The target is the MJ1316 RNA cyclic group end recognition domain-containing protein from Desulfurococcaceae.

Target sequence: MGRKRGELENWLRRIVFGGFKNNYVIYIRYRTESDEILKPVPGELIIDLRTGYIYTHNEIIPLHRVEEIRDKNNRVLYKRVKNKG

Starting antibody Fv, numbered sequentially along each chain: VH: EVQLQESGPSLVKPSQTLSLTCSVTGDSVTSIAWSWIRKFPGNKLEYMGYIGPSGSTYYHPSLKSRISITRDTSKNQYYLQLNSVTTEDTATYYCARGAYYYWGQGTSVTVSS VL: DIVLTQSPATLSVTPGDSVSLSCRASQSISDILHWYQQKSHESPRLLIKYASESLSGIPSRFSGSGSGTDFTLSINSVETEDFGMYFCQQGWSLPLTFGGGTKLEIK

Structure prediction before any mutation:
């Protein structure tokens, strides 16, 4: 039935199920050999959203790796509140 | 390891329906996106579409009126159906896991009278 | 649709040469550009993902660079098993598209 969702999940459901996937890009933490960078995941390449995970063509991405959501003009619309780890 | 094997006819007549099967081992057809890609004579590649974990599909706009991608989870297979073929549909057809990582061996299809 | 233009169409080299293959996108695609090799009678094989990320099992002589619209696949000291077709593919926008390919052939 109904349940509460956080701001991030609400954004992702809007993007994935709202009909405007091509308007948004999701940025995830991605480790290289020397650093951690933000990698873009275009909304058009998200094929499903399941409990705790984003499915793309090639990857299953846990939600905790999502740092930002931007529009196609590179404006930040959502940003993860950083906690000291 | 994941393995994909295409099967189906090698010759189809114009106006008929092309039907291909991809048999998958080493992974589930519900795990991620499963794609069809074709290579035309002259080495042009076209991404035709996919079926996703929930069964939702995406189709290339130029094919949308004639293409169908379906699956049978009990057989761990997914399928391409392309209606109303012409000689321009002559190509090697590949199934693939995701958009890029594991490709089948490909099956050559000629559309000819 | 995003058009990917590969050049040259054919590249004739002697084993041991180092070469660069070009892929240009009709609009910015960030770094979401993948490179494939297809040898005769084989399926395409992923060489480089996200413009520059190496893959396990791919010889280190293959490397990629670029961002935005201009991308390069480099092969340092070509070996005889490297001859074949090379394709780029963008993953930025649907429909996903491929370049027209570069044929790497023996001189």
């Amino acid at each position: 039935m109904g349940r509460k969702r956080g701001e991030l999940e609400n954004w992702l459901r809007r993007i994935v199920f709202g009909g405007f996937k091509n308007n948004y890009v999701i940025y995830i933490r991605y480790r290289t050999e020397s650093d951690e960078i933000l990698k873009p995941v275009p909304g058009e390449l998200i094929i499903d959203l399941r409990t705790g995970y984003i499915y793309t063509h090639n990857e299953i991405i846990p939600l905790h790796r999502v740092e930002e959501i931007r529009d196609k003009n590179n404006r930040v619309l959502y940003k993860r509140v950083k906690n000291k780890g | 390891e994941v393995q994909l094997q295409e099967s189906g006819p090698s010759l189809v007549k114009p106006s008929q329906t092309l039907s291909l099967t991809c048999s998958v081992t080493g992974d589930s057809v519900t795990s991620i996106a499963w794609s069809w890609i074709r290579k035309f004579p002259g080495n042009k590649l076209e991404y035709m579409g996919y079926i996703g974990p929930s069964g939702s599909t995406y189709y290339h706009p130029s094919l949308k009126s004639r293409i169908s991608i379906t699956r049978d989870t009990s057989k761990n297979q997914y399928y391409l159906q392309l209606n109303s073929v012409t000689t321009e549909d002559t190509a090697t057809y590949y199934c693939a896991r995701g958009a890029y990582y594991y490709w089948g061996q490909g099956t050559s299809v000629t559309v000819s009278s | 649709d995003i058009v990917l233009t590969q050049s040259p169409a054919t590249l004739s080299v002697t084993p041991g040469d180092s070469v660069s293959l070009s892929c240009r996108a009709s609009q910015s695609i960030s770094d979401i550009l993948h490179w494939y090799q297809q040898k005769s009678h084989e399926s395409p094989r992923l060489l480089i993902k996200y413009a520059s990320e190496s893959l396990s099992g791919i010889p280190s002589r293959f490397s990629g660079s670029g961002s935005g619209t201009d991308f390069t696949l480099s092969i340092n000291s070509v070996e005889t098993e490297d001859f074949g077709m090379y394709f780029c593919q963008q993953g930025w926008s649907l429909p996903l598209t491929f370049g027209g390919g570069t044929k790497l052939e023996i001189k």

Every structure and change in binding described here comes from computation, not measurement.

What does VH G52->L/VL L94->F/VL L96->F do to the starting design, our reference? G52 grazes target I47, L94 holds target E44 by packing and a backbone hydrogen bond, and L96 brushes target L45 and H57. Predicted affinity falls sharply. No reliable complex emerges, perhaps because three larger side chains overcrowd the interface.

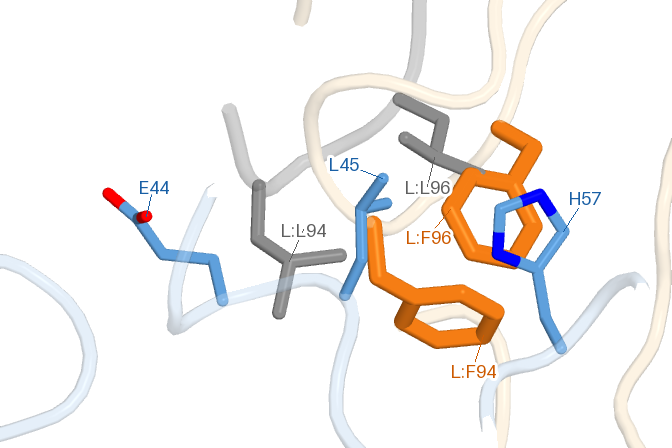
VL L94->F/L96->F near target E44, L45 and H57, with old side chains gray, new ones orange and the target blue. Here and below, any dashes link polar atoms that lie close in one sampled model; only those that persist from model to model count as bonds in the text.

How about VH A99->G/VL E53->L? A99, in CDR-H3, rests on target H57 and hydrogen-bonds through its backbone to N58. E53, in CDR-L2, hydrogen-bonds to target Y30 and forms a salt bridge with K39. The variant is predicted to bind better and becomes the reference. G99 only skims H57, L53 lies against Y30, and VH I32 now reaches target I60. Glycine may let the loop settle differently, though the lost polar contacts leave the gain hard to explain.

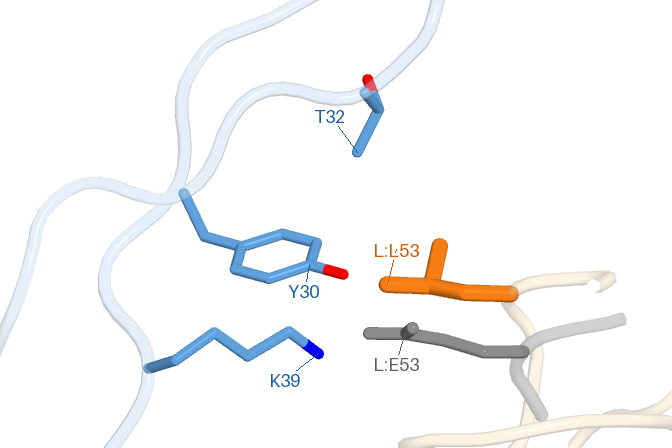
VL E53->L with target Y30, T32 and K39.

Is there room for VH P53->Y/VL I32->F? P53, in CDR-H2, sits on target I47 and Y55, its backbone bonded to R50, while I32 covers target P40 and P42. By the model, binding is far less likely. The antibody cannot be placed with confidence; either aromatic ring may be too large.

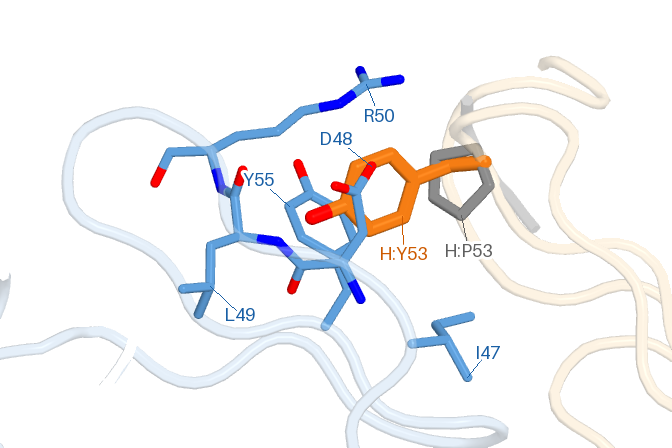
VH P53->Y laid onto the reference pose, with target I47, D48, R50 and Y55.

What follows from VH G98->F/VH Y101->E/VL L94->D? G98 lightly touches target H57 and N58, Y101 has no lasting contact, and L94 lies against target E44 and L45. Predicted affinity drops steeply, and the binding geometry becomes uncertain. Aspartate could repel E44, and phenylalanine could crowd the H57 loop.

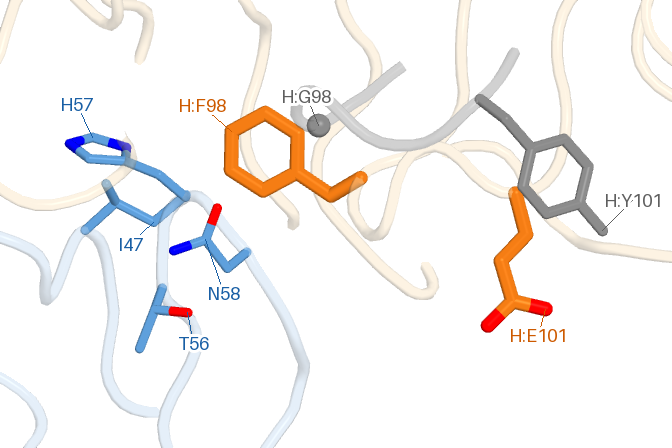
VH G98->F/Y101->E with target T56, H57 and N58.

Can CDR-H2 take VH G52->L/P53->R/S54->N? These residues face target I47, D48, R50 and Y55, with the proline making most of the contact. This variant is predicted to bind much worse, and yields no dependable structure. Replacing both glycine and proline plausibly reshapes the turn.

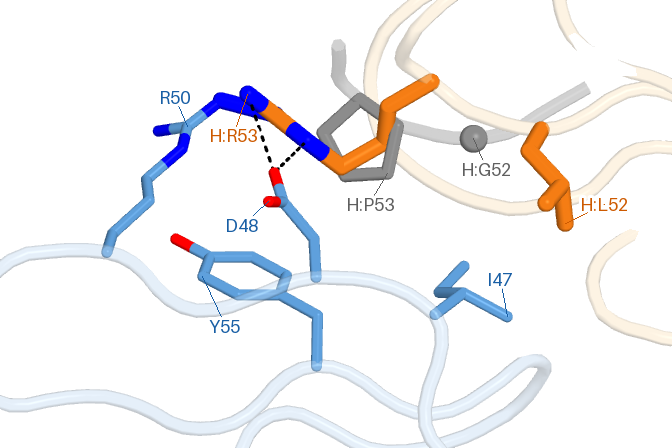
VH G52->L/P53->R with target I47, D48, R50 and Y55.

What about VL D31->W/I32->N/L53->E? In CDR-L1, D31 pairs with target K39 and I32 covers P40 and P42; L53 leans on target Y30. Predicted affinity rises, giving a new reference. W31 packs against P40, N32 just reaches L45, and the restored E53 hydrogen-bonds to Y30. Elsewhere, VH S54 gains hydrogen bonds to target D48, and VH Y100 to H57. Tryptophan is a good partner for a proline ring, but no mutation can claim the gain alone.

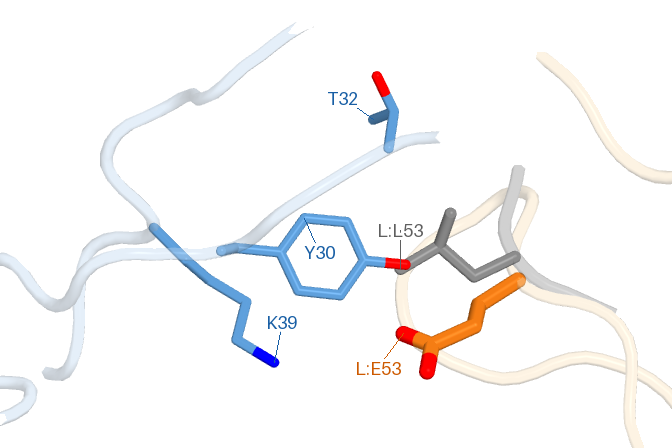
VL L53->E with target Y30, T32 and K39.

Would VH S54->E/VL Y50->D/VL L94->V help? S54 bonds to target D48, Y50 rests on target K39 and bonds to N58 and E59, and L94 holds E44 and L45. The model makes binding much less likely. E54 forms a salt bridge with target R50 and D50 another with K39, while V94 hardly reaches E44. The charge pairs apparently cannot repay the lost packing and hydrogen bonds.

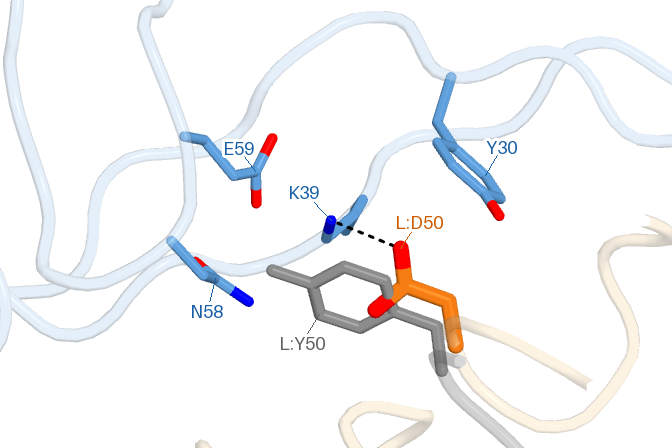
VL Y50->D with target Y30, K39, N58 and E59.

And VH P53->S/S54->A/Y100->K? P53 lies on target D48, R50 and Y55, S54 bonds to D48, and Y100 bonds to H57 and packs against N58. Predicted binding is far weaker, with no trustworthy arrangement of the partners. Two separate patches may be losing their support at once.

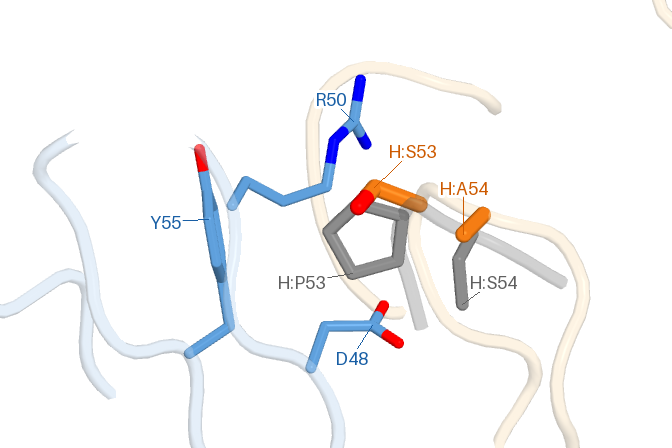
VH P53->S/S54->A laid onto the reference pose, with target D48, R50 and Y55.

What happens with VH S54->G/Y101->E? S54 has its hydrogen bonds to target D48, and Y101 makes no steady contact. Predicted affinity is about unchanged, and the reference stays. G54 only brushes D48 and R50, E101 remains out of contact, and VH Y100 gains packing on H57. The serine's bonds therefore seem dispensable.

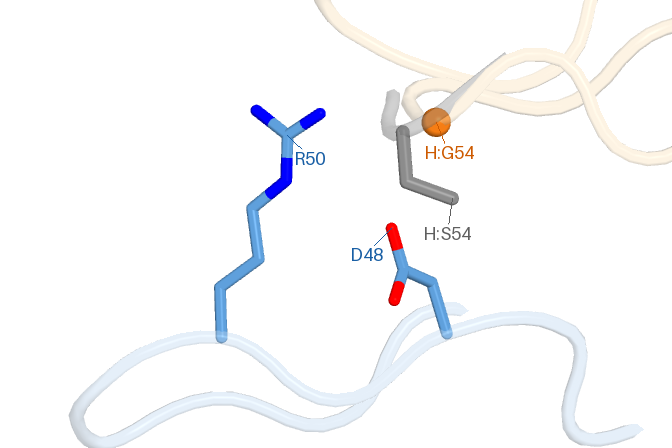
VH S54->G with target D48 and R50.

How does VH S31->N/VH G98->E/VL N32->S fare? All three contacts are light: S31 with target Y55 and I60, G98 with H57 and N58, and N32 with L45. The variant is far less likely to bind, by the model, which finds no convincing complex. A glycine that touches little may still matter by leaving space.

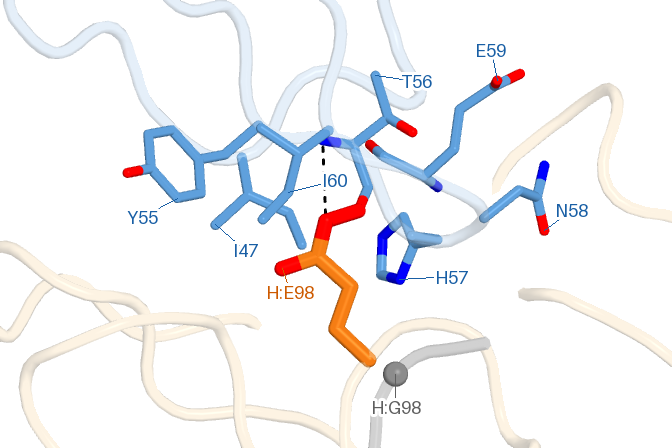
VH G98->E beside the target stretch from Y55 to I60.

What if we make VH Y100->D/VL G91->Y? Y100 grips target H57 and N58, while G91, in CDR-L3, grazes L45 and H57. Predicted affinity falls. Y91 now packs on H57 and N58, but D100 scarcely meets N58, and the bonds from VH S54 to D48 and VH G99 to N58 disappear. The new tyrosine seems a poor substitute for the old.

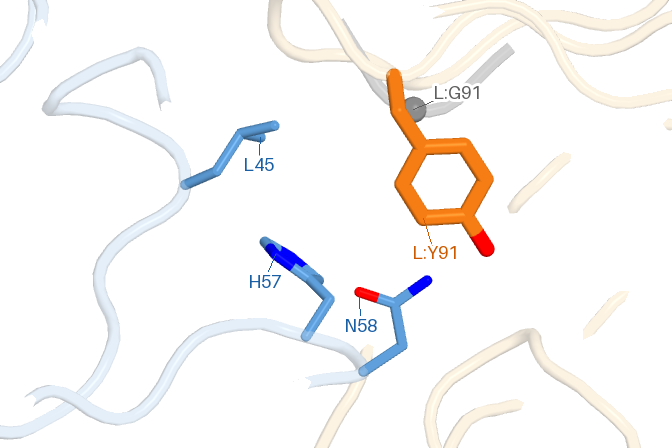
VL G91->Y with target L45, H57 and N58.

Where does VH S31->N/S56->N/G98->W lead? S31 brushes target Y55 and I60, S56 rests on I47, and G98 skims H57 and N58. It is predicted to bind much worse. N31 grazes target R50 and N56 loses contact. W98 packs along target T56 to I60 and bonds to the backbone, yet VH A33 and Y50 lose H57, and VH I32 loses I60. The tryptophan probably makes its contacts by displacing others.

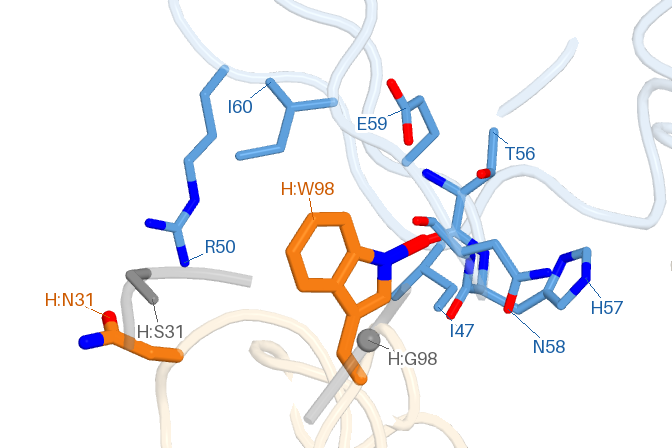
VH S31->N/G98->W with target R50 and the stretch from T56 to I60.

What comes of VH S56->R/VH Y101->E/VL S30->P? S56 rests on target I47, Y101 has no stable partner, and S30 grazes target P40. Binding becomes more likely, by the model, and this variant is now the reference. R56 keeps the packing on I47 and hydrogen-bonds to the backbones of V16 and I47, despite the nearby positive charge of target K21. P30 packs on P40, and E101 stays uninvolved. Arginine's reach and the proline contact could both contribute.

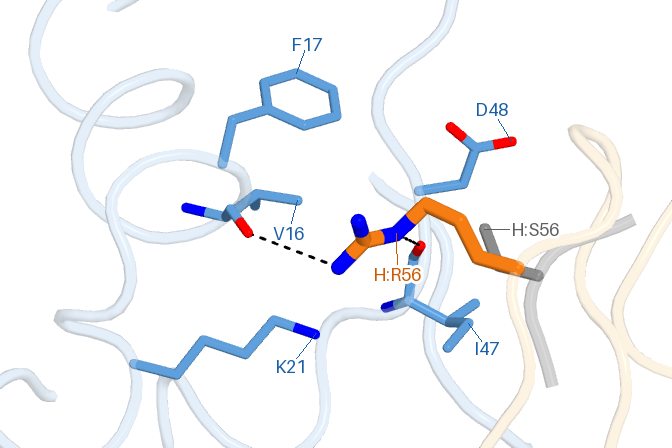
VH S56->R with target V16, K21 and I47.

What is the effect of VH R56->N/VL S54->R/VL G91->S? R56 spans target V16 and I47, VL S54 makes no regular contact, and G91 brushes L45 and H57. The prediction is for worse binding. N56 keeps only the I47 backbone bond, R54 finds no partner, and S91 grazes P42 and L45. VH Y100 also loosens its hold. Asparagine is probably too short to do arginine's job.

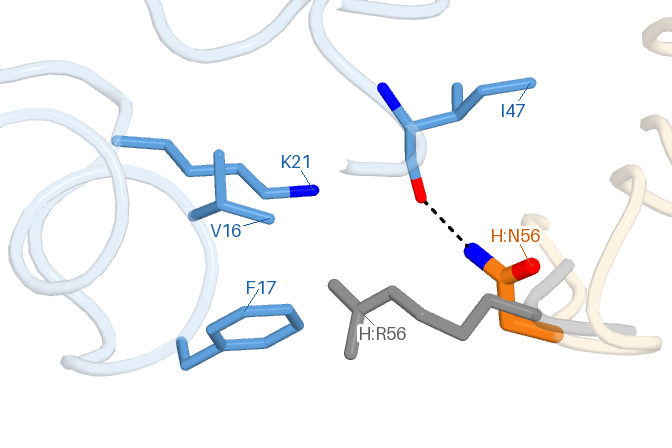
VH R56->N with target V16, K21 and I47.

Suppose we try VH P53->R/VH R56->Y/VL E53->P? P53 lies on target D48, R50 and Y55, R56 bonds to V16 and I47, and E53 bonds to Y30. Predicted affinity plunges, leaving no credible placement. That has accompanied every replacement of VH P53, suggesting that it shapes the loop, although it never changes alone.

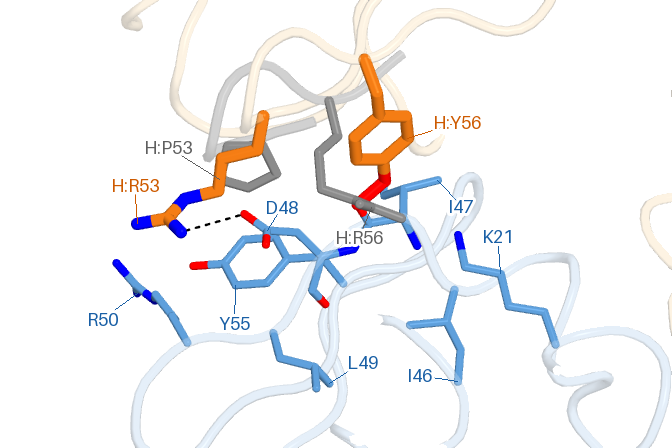
VH P53->R/R56->Y with target K21, I47, D48, R50 and Y55.

How does the interface respond to VH R56->N/VH G99->A/VL W31->N? R56 holds target V16 and I47, G99 skims H57 and N58, and W31 covers K39 and P40. Modelled binding is far worse. N56 again bonds only to I47, A99 grazes N58, N31 loses contact, and VH P53 slips from D48 and R50 toward I47. Shortening two long side chains likely weakens both flanks of the interface.

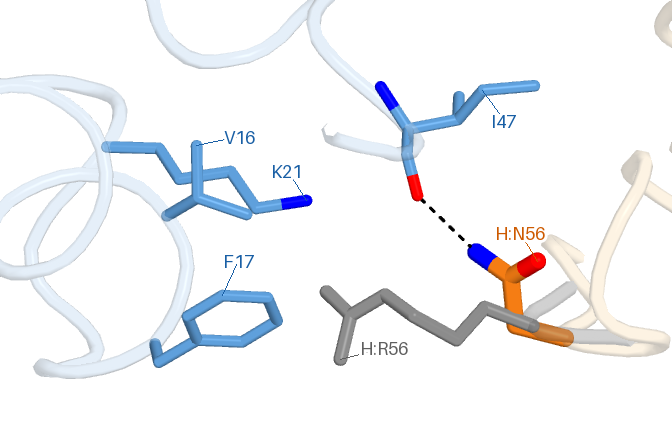
VH R56->N beside target V16, F17, K21 and I47.

What should we expect from VH Y58->E/VL L94->V? Y58 grazes target I47, while L94 packs on E44 and L45 and makes a backbone bond to E44. The variant is much less likely to bind, by the model. E58 gains a salt bridge with target K21, but V94 keeps only the E44 packing, and VH R56 loses I47. Valine may be too short here, and the charge pair may draw CDR-H2 out of position.

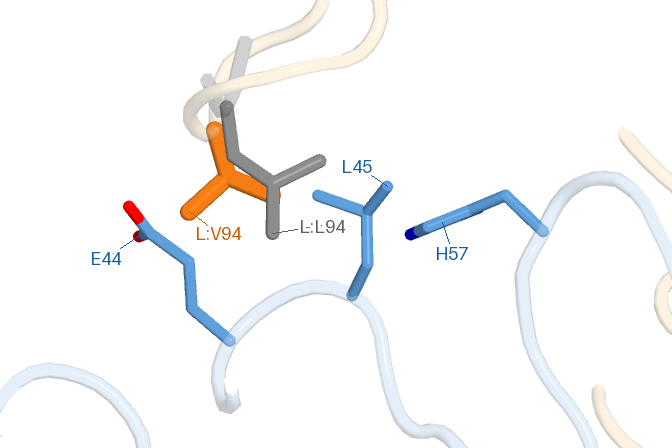
VL L94->V with target E44, L45 and H57.

And what of VH G52->T/VH Y100->F/VL E53->N? G52 brushes target I47, Y100 bonds to H57 and packs on H57 and N58, and E53 bonds to Y30. Predicted affinity falls a long way. T52 packs on I47 as VH R56 loses that packing, N53 keeps the Y30 bond, and F100 loses steady contact. The missing hydroxyl is a plausible cause, as is crowding at I47.

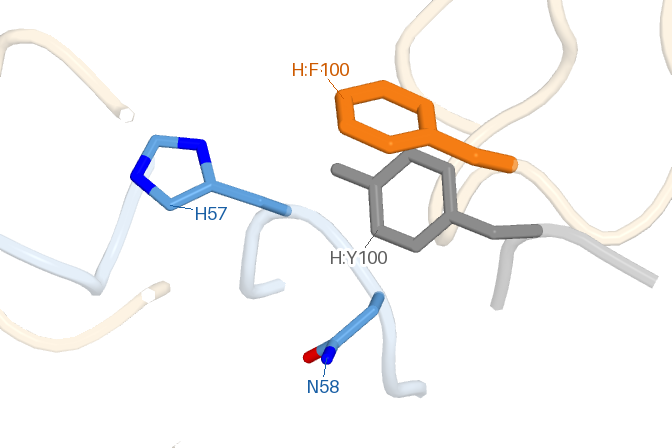
VH Y100->F with target H57 and N58.

The best design is thus the reference carrying VH S56->R/A99->G/Y101->E and VL S30->P/D31->W/I32->N, with VL E53 restored. It is predicted to bind far better than the start, with a confidently modelled interface.

Final sequence: VH: EVQLQESGPSLVKPSQTLSLTCSVTGDSVTSIAWSWIRKFPGNKLEYMGYIGPSGRTYYHPSLKSRISITRDTSKNQYYLQLNSVTTEDTATYYCARGGYEYWGQGTSVTVSS VL: DIVLTQSPATLSVTPGDSVSLSCRASQSIPWNLHWYQQKSHESPRLLIKYASESLSGIPSRFSGSGSGTDFTLSINSVETEDFGMYFCQQGWSLPLTFGGGTKLEIK

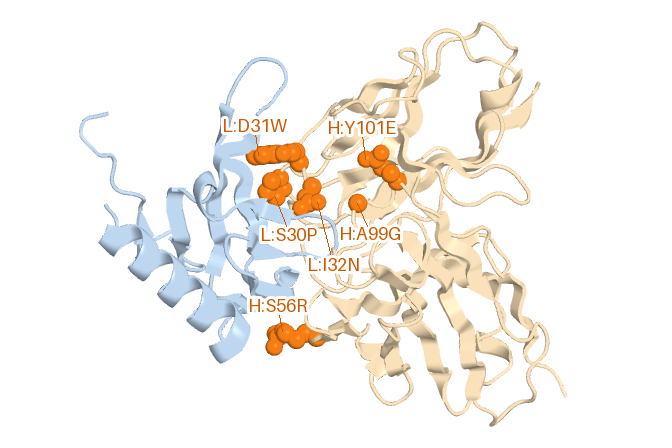
The final complex, with the target pale blue, the antibody pale orange and side chains that differ from the start as orange spheres.

So what does this target want? Since mutations come in groups, each preference is an inference. At the target loop from H57 to E59, the predictions favor tyrosines that both pack and hydrogen-bond, at VH 100 and VL 50, with glycines at VH 98, VH 99 and VL 91 leaving room. Along target I47 to Y55, they favor glycine at VH 52, proline at VH 53, tyrosine at VH 58, and a long hydrogen-bond donor at VH 56 that also reaches V16. Target P40 and P42 suit rings at VL 30, 31 and 92, target E44 and L45 suit leucine at VL 94, and target Y30 accepts glutamate at VL 53. VH 101 tolerates glutamate, and VH 54 can shrink to glycine. The predictions discourage filling the glycine positions, replacing VH P53 or VL L94, and trading established packing and hydrogen bonds for new salt bridges.